User: The target is the zinc-dependent sulfurtransferase SufU.

Target sequence: MSDLNQLYSEVIMEHYENSPHRRELKDATHKERGHNPLCGDDITIYLKMNGDIIEDASFTGHGCAISQASTSMMIDLIKGKDKKEALRLVQEFIDMIHKKDVNLDELGDAQVLHGVSDFPARVKCALLAWKTLQEIL

Starting minibinder: NEFEKMLERADKFHKQIAKFVEKGKLTEKDRKQAFKLEFKIDILLMKMQRNPENSDKIIKELEELFTELEKILSKYENQ

Co-folded model of the target and the binder:
């Protein structure tokens, strides 16, 4: 019998250890640092914007597994989207973490972070990248 | 209850890890290992919350992870 939490932990660990988005983006048009000293999270998000379209995105830095995986999942979700749709998806993720009803399917892999809402100390870890993206856009 | 006790212990480690990371005290190897152990603890706490009838085995695993994490962090406690 496979435990659903086991499947989610594997998705989180894959993003933490093997994100293809963990790289500097030399042609970035925008970058922003997200720093949460209460969790030891220090990330930088890079975007290559073409008008309102997010053509490419990446991140560097360090932090807990949840913040790193959340960043990777966010980038998977927003690449290719326009600014308005990306901000809509950011708000849906924030709403999910705050225990509001959302369309989980729209969040892709990031939906696996739903359970973080039960662990207040980890909420800021999960949200850091998404709040940082809001500051860029 | 046992879940709340384990959660409080995990929270103390979480704050300690963050403090040491922010001060630049941990080596890269120890930082990565501490964050990995913390994640394993988080997963076990999620399992314990959802399936309390299996908590004795989970508590034993948590105690082992807490011990490993303490071993790493104790190297940095004497400043």
């Amino acid at each position: 019998m496979s435990d659903l939490n086991q499947l989610y932990s594997e998705v989180i660990m894959e993003h933490y250890e093997n994100s293809p988005h963990r790289r500097e983006l030399k042609d970035a048009t925008h970058k922003e640092r997200g720093h949460n000293p209460l969790c030891g999270d220090d990330i930088t998000i890079y975007l290559k914007m073409n008008g309102d379209i997010i053509e490419d995105a990446s991140f560097t830095g360090h932090g807990c597994a949840i913040s790193q995986a959340s960043t990777s999942m966010m980038i998977d979700l927003i690449k290719g989207k326009d600014k308005k749709e990306a901000l809509r998806l950011v708000q849906e993720f924030i709403d999910m973490i705050h225990k509001k009803d959302v369309n989980l399917d729209e969040l892709g892999d990031a939906q696996v972070l739903h359970g973080v809402s039960d662990f207040p100390a980890r909420v800021k870890c999960a949200l850091l990248a998404w709040k940082t993206l809001q500051e860029i856009l | 209850n046992e879940f709340e006790k384990m959660l409080e212990r995990a929270d103390k480690f979480h704050k300690q890890i963050a403090k040491f990371v922010e001060k630049g005290k941990l080596t890269e190897k120890d930082r990565k290992q501490a964050f990995k152990l913390e994640f394993k603890i988080d997963i076990l706490l999620m399992k314990m919350q959802r399936n309390p009838e299996n908590s004795d085995k989970i508590i034993k695993e948590l105690e082992e992870l807490f011990t490993e994490l303490e071993k790493i962090l104790s190297k940095y406690e004497n400043q």

Every structure and binding outcome here comes from computation, not from experiment.

What happens with Val21Leu and Glu38Lys in the binder?

Expert: Val21 rests against target Gly40, and Glu38 forms a salt bridge with target Arg122. The variant ranks far lower than the start, which remains the reference. No reliable complex is predicted. Lysine probably repels Arg122, though the two changes are not separated.

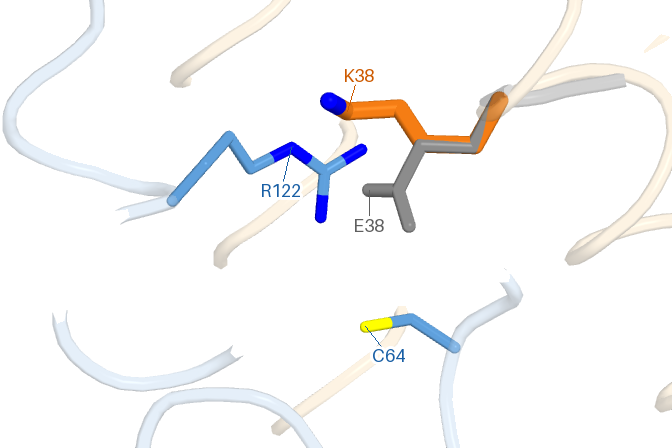
Glu38Lys overlaid on the reference pose, with the old side chain gray, the new one orange, and target Cys64 and Arg122 blue. The close-ups each come from a single predicted structure, whose polar contacts are dashed; the text counts only contacts that most of the models share.

User: What about Arg31Tyr with Phe39Ser?

Expert: Arg31 touches target His62, while Phe39 sits among target Ser9, Ile12, Met13 and Ala65. This is a much poorer predicted binder. Tyr31 still meets His62, but Ser39 retains only Ala65, hydrogen bonding to its backbone. Uncovering that largely hydrophobic patch is the likely cost.

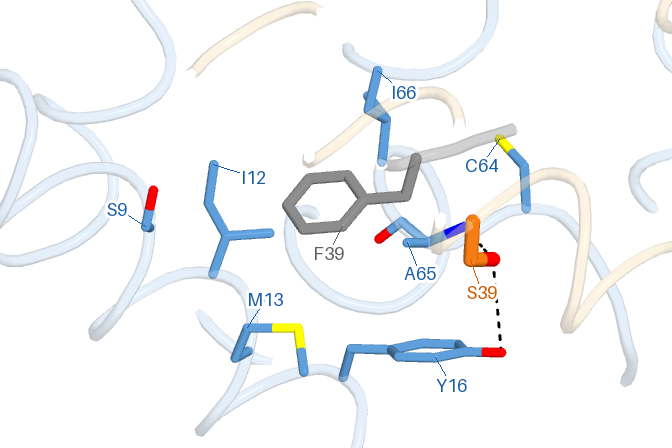
Phe39Ser beside target Ser9, Ile12, Met13 and Ala65.

User: How do His14Asn and Asp42Asn fare?

Expert: His14 touches target Cys39 and hydrogen bonds to target Arg122, which also pairs with Asp42. The variant greatly underperforms in silico, with no dependable binding pose. Weakening two partners of the same arginine may be responsible.

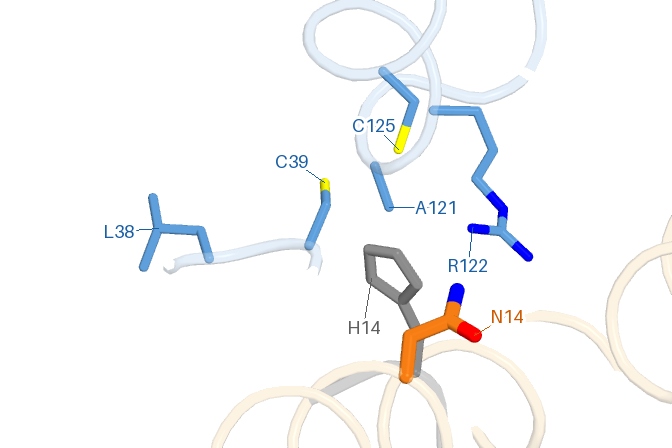
His14Asn overlaid on the reference pose, near target Cys39 and Arg122.

User: And Glu22Gln alone?

Expert: Glu22 hydrogen bonds to target His35 and lies against both it and target Pro37. The change is expected to reduce affinity sharply. Gln22 loses His35 and only grazes Pro37. The side chains are similar in size, so the carboxylate itself seems important.

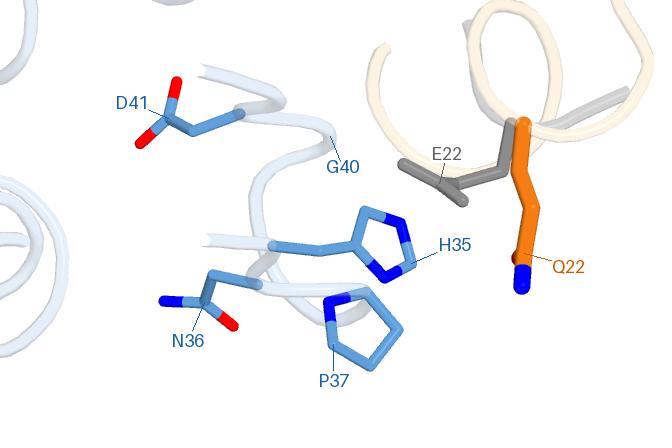
Glu22Gln beside target His35 and Pro37.

User: What do Ala18Gly and Glu38Asp do?

Expert: Ala18 contacts target Leu38 and Cys39, and Glu38 pairs with target Arg122. This variant ranks higher and becomes the reference. Gly18 skims the target's Pro37 to Gly40 stretch, and Asp38 keeps the salt bridge. Binder Asp11 now also pairs with Arg122, while binder His14 loses its hydrogen bond there and reaches target Cys64. Smaller residues may let the helices settle better, but neither change can be credited alone.

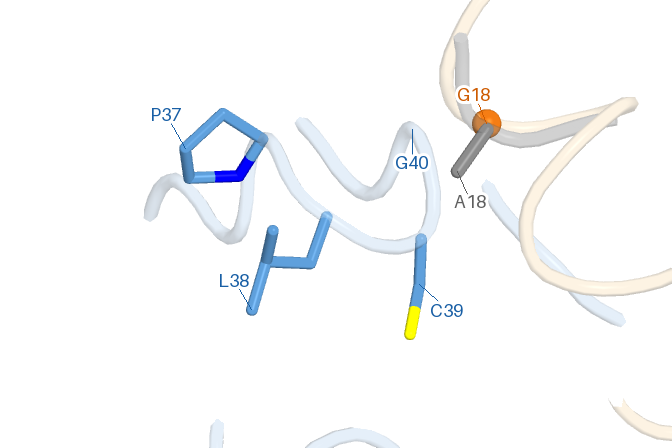
Ala18Gly beside target Pro37, Leu38, Cys39 and Gly40.

User: How about Arg50Lys?

Expert: Arg50 hydrogen bonds to target Asn5. The variant ranks about level with the reference and is not kept. Lys50 hardly reaches Asn5, suggesting that the bond contributes little.

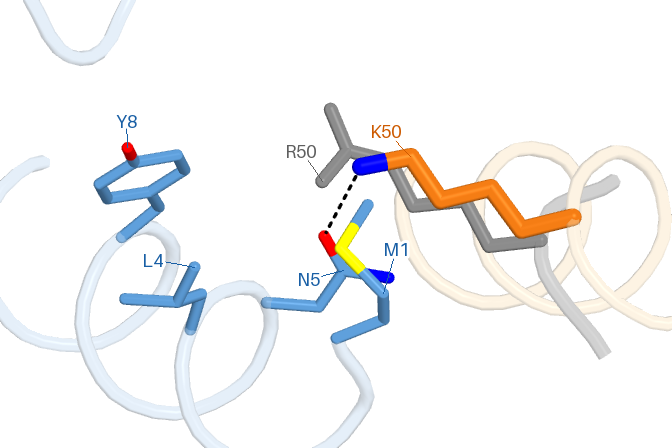
Arg50Lys near target Leu4 and Asn5.

User: What follows from Asp11Arg and Gly18Glu?

Expert: Asp11 pairs with target Arg122, and Gly18 skims the loop around target Cys39. The result is a far poorer predicted binder, without a trustworthy pose. Arg11 could repel Arg122, and Glu18 could crowd the loop.

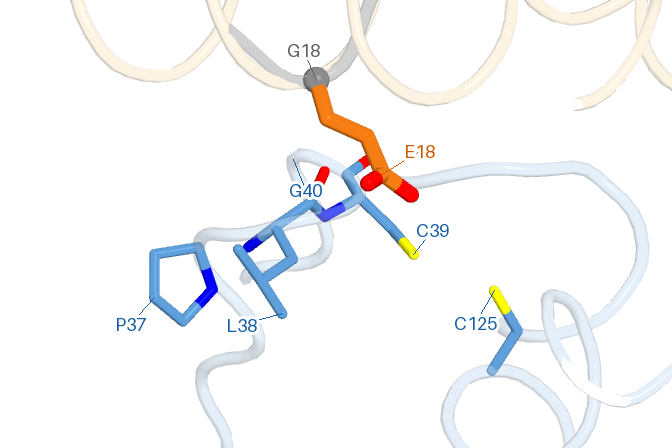
Gly18Glu overlaid on the reference pose, near target Leu38, Cys39 and Gly40.

User: And Lys36Arg with Gln49Arg?

Expert: Lys36 forms a salt bridge with target Glu17, and Gln49 touches target Phe119. Predicted affinity is essentially unchanged, so the reference stands. Arg36 keeps its bridge, and Arg49 makes one with target Asp118. The cost of shedding water may offset the new attraction.

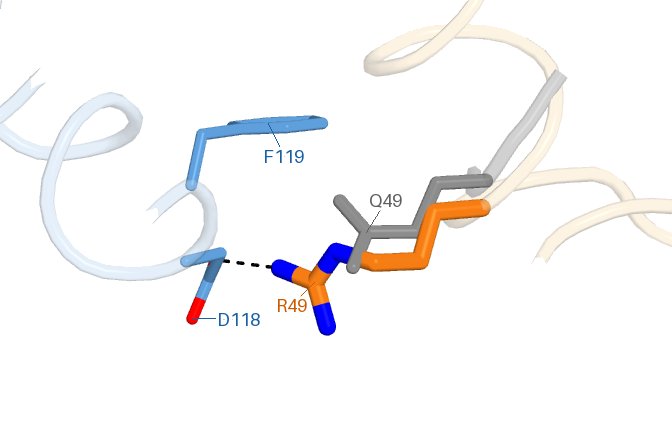
Gln49Arg beside target Asp118 and Phe119.

User: What about Arg31Leu and Met46Ala?

Expert: Arg31 lies against target His62, and Met46 against target Phe119. The pair underperforms in silico. Both contacts persist, leaving no clear explanation, although alanine presumably covers less of the aromatic ring.

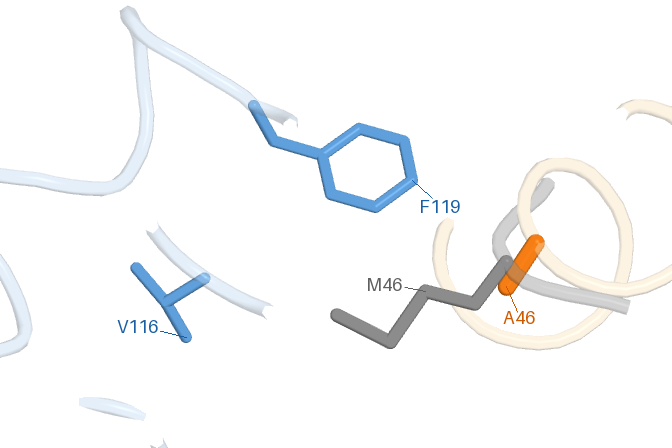
Met46Ala near target Val116 and Phe119.

User: How does Gly18Ser do?

Expert: Gly18 makes only glancing contact with target Pro37 through Gly40. Serine ranks far lower. It hydrogen bonds to the backbone of target Cys39, but binder Glu22 loses its bond to target His35, and binder Val21 and Phe3 leave target Gly40 and Phe119, respectively. Accommodating the hydroxyl may shift the first helix, at a cost the new bond cannot repay.

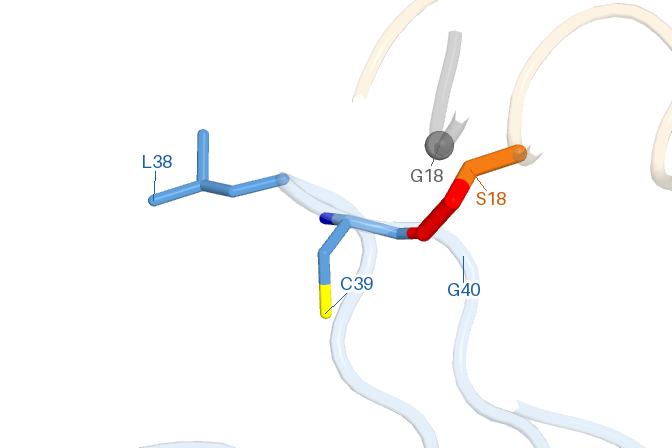
Gly18Ser beside target Leu38, Cys39 and Gly40.

User: What happens with Phe3Trp and Ala10Gln?

Expert: Phe3 rests on target Phe119, and Ala10 grazes target Arg122. Together the changes are expected to reduce affinity greatly. Both new residues keep those contacts, but binder Asp11 loses its bridge to Arg122, and binder His14 trades target Cys64 for a hydrogen bond to that arginine. Added bulk may disturb the helix's seating.

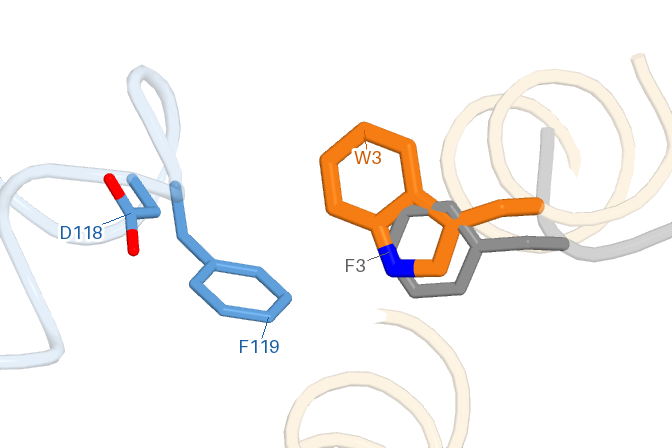
Phe3Trp near target Asp118 and Phe119.

User: And Lys15Tyr?

Expert: Lys15 just brushes target Leu38. Tyrosine outperforms it in silico and is carried into the reference. Tyr15 lies against target Leu38, Cys39 and Ala121, and binder Asp11 also reaches Ala121. The broad ring probably covers this mostly nonpolar surface better than a flexible, charged chain.

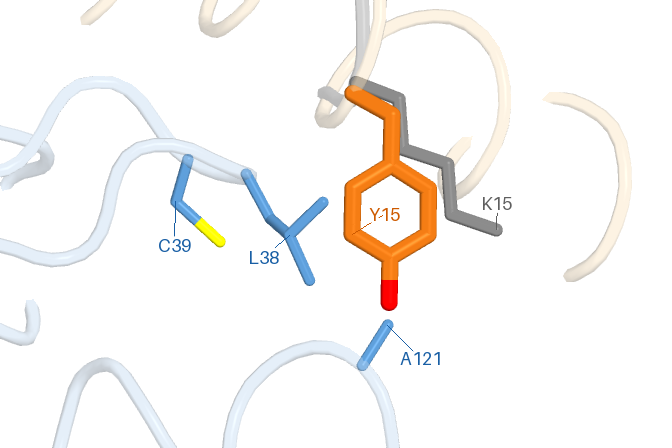
Lys15Tyr beside target Leu38, Cys39 and Ala121.

User: What about Phe35Trp with Lys47Glu?

Expert: Phe35 sits on target Gly63 and Cys64, while Lys47 scarcely meets target Asn5 and Gln6. This is a better predicted binder and the new reference. Trp35 adds target Cys39. Glu47 contacts target Met1 and hydrogen bonds to target Asn5 and Ser2, including the serine's backbone. Binder Ile43 also reaches Met1. The larger ring, the new hydrogen bonds or both could explain the gain.

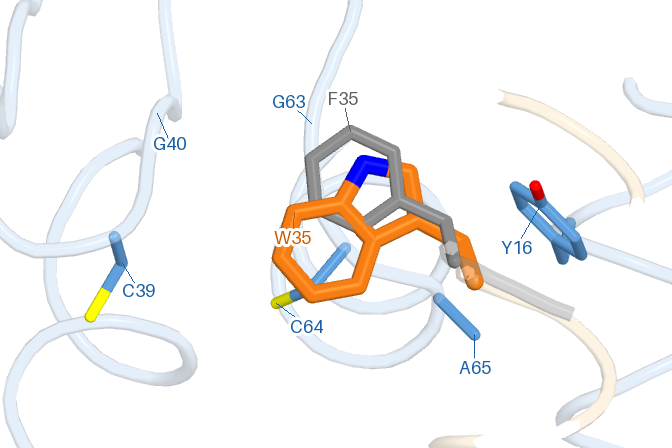
Phe35Trp beside target Cys39, Gly63 and Cys64.

User: How do Glu47Gln and Arg50Tyr fare?

Expert: Glu47 engages target Met1, Ser2 and Asn5, and Arg50 now touches target Leu4. The variant ranks lower. Tyr50 meets Asn5, but Gln47 loses the hydrogen bonds, and binder Ile43 leaves Met1. A looser hold on the target's N-terminus is plausibly the cause, though neither change is isolated.

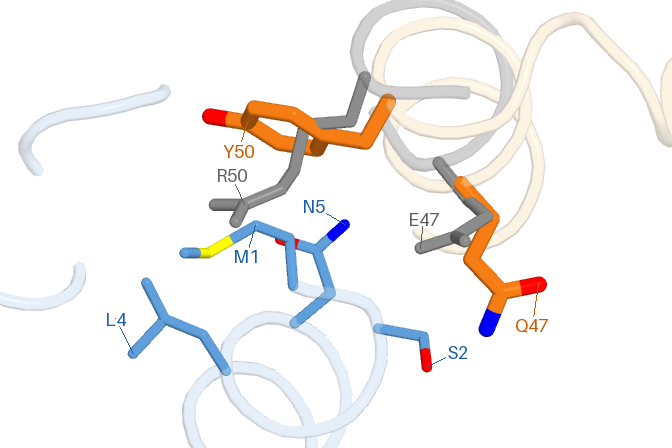
Glu47Gln and Arg50Tyr near target Met1, Ser2, Leu4 and Asn5.

User: What does Leu45Arg do?

Expert: Leu45 leans on target Phe119. The change is expected to reduce affinity. Arg45 still touches the ring but brings a positive charge close to target Arg122, so repulsion is likely. Binder Phe3 also loses Phe119.

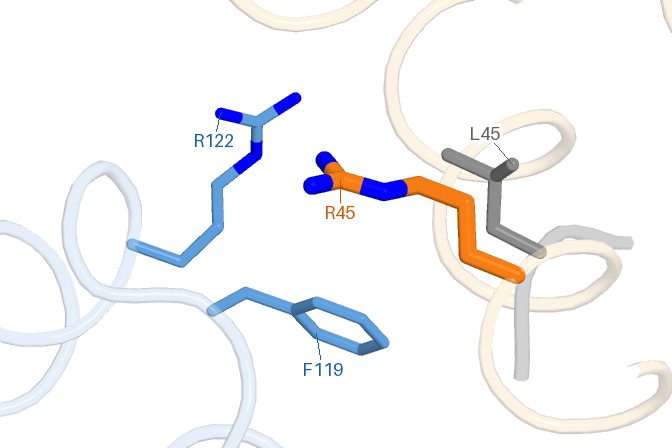
Leu45Arg beside target Phe119 and Arg122.

User: And Lys32Arg?

Expert: Lys32 only brushes target Tyr16. The variant performs about equally in silico, and the reference stays. Arg32 makes the same faint contact, which suggests a peripheral position.

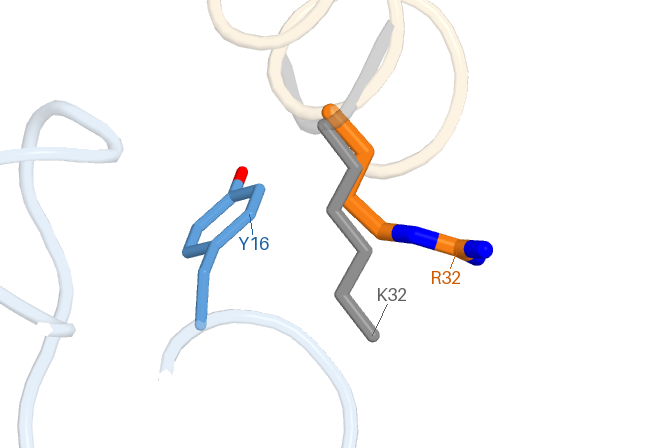
Lys32Arg near target Tyr16.

User: How about Arg50Leu?

Expert: Arg50 rests against target Leu4. Leucine gives a comparable predicted binder and is not adopted. It merely grazes target Ser2, while the backbone of binder Ile43 gains a hydrogen bond to target Asn5. As with lysine earlier, the arginine appears dispensable.

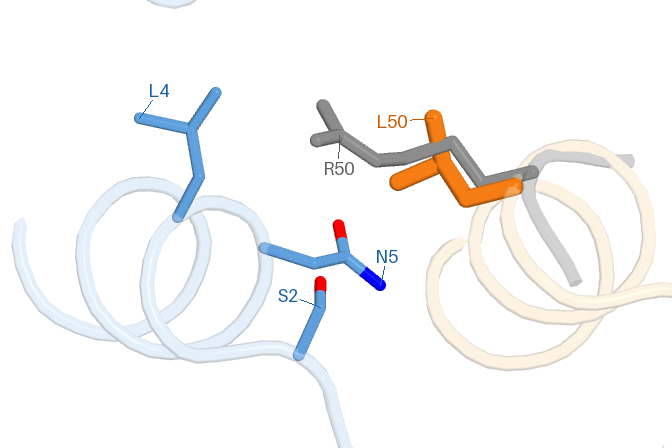
Arg50Leu near target Ser2, Leu4 and Asn5.

User: What happens with Tyr15Phe and Phe39Met?

Expert: Tyr15 covers target Leu38, Cys39 and Ala121, and Phe39 covers target Ser9, Ile12, Met13 and Ala65. The variant underperforms in silico. Phe15 loses Cys39, and Met39 exchanges Ser9 for target Tyr16. Either the missing hydroxyl at binder position 15 or the missing ring at 39 could matter.

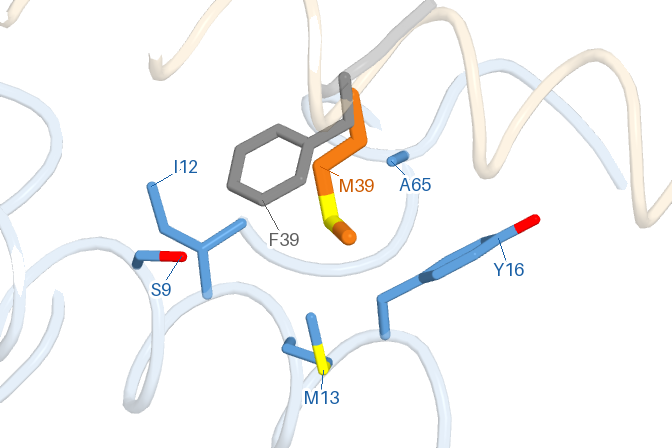
Phe39Met among target Ser9, Ile12, Met13, Tyr16 and Ala65.

User: And Ile43Val with Leu45Ala?

Expert: Ile43 touches target Met1 and Ser9, and Leu45 touches target Phe119. The ranking hardly moves, so the reference is retained. Val43 keeps both partners and adds target Tyr8, which binder Phe39 and Met46 also reach, while Ala45 nearly loses Phe119. The new packing may compensate, or the leucine may contribute little.

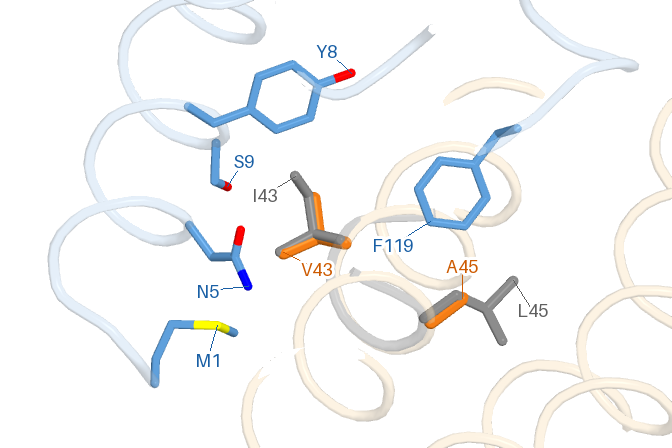
Ile43Val and Leu45Ala near target Met1, Tyr8, Ser9 and Phe119.

User: Which design ranks highest overall?

Expert: The one carrying Lys15Tyr, Ala18Gly, Phe35Trp, Glu38Asp and Lys47Glu. It ranks far higher than the start, and its interface is predicted with confidence.

Final sequence: NEFEKMLERADKFHYQIGKFVEKGKLTEKDRKQAWKLDFKIDILLMEMQRNPENSDKIIKELEELFTELEKILSKYENQ

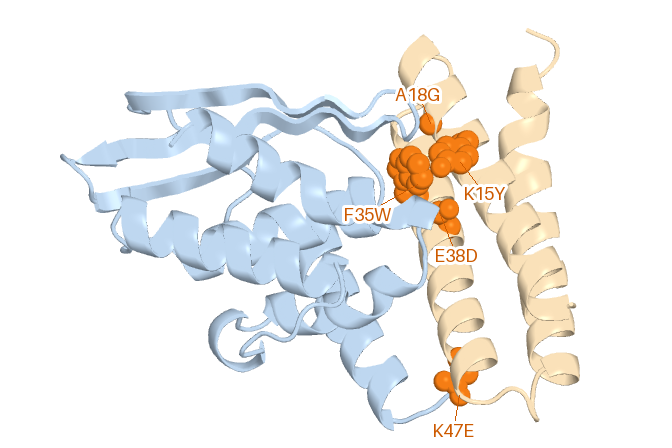
The whole final complex, with the target pale blue, the binder pale orange and side chains that differ from the start as orange spheres.

User: What does this target want from a binder?

Expert: The predictions favor surrounding target Arg122 with acidic residues at binder positions 11, 38 and 42, alongside binder His14. They also favor glutamate at binder position 22 for target His35, and probably at 47 for the target's N-terminus.

Aromatic rings suit three sites: binder Tyr15 on target Leu38, Cys39 and Ala121; binder Trp35 on target Cys39, Gly63 and Cys64; and binder Phe39 on the patch around target Ile12 and Met13. Of these, only Tyr15 is supported by a change made alone. Binder Phe3, Leu7, Leu45 and Met46 give target Phe119 hydrophobic cover. Binder position 18 appears to need something tiny, glycine or alanine, whereas 32 and 50 tolerate the single changes tried.

The predictions argue against positive charge near target Arg122, amides replacing the binder's interface acids, polar side chains at binder position 18, and removing the ring at binder position 39. A new hydrogen bond or salt bridge is not enough by itself, particularly when existing contacts are lost to make it.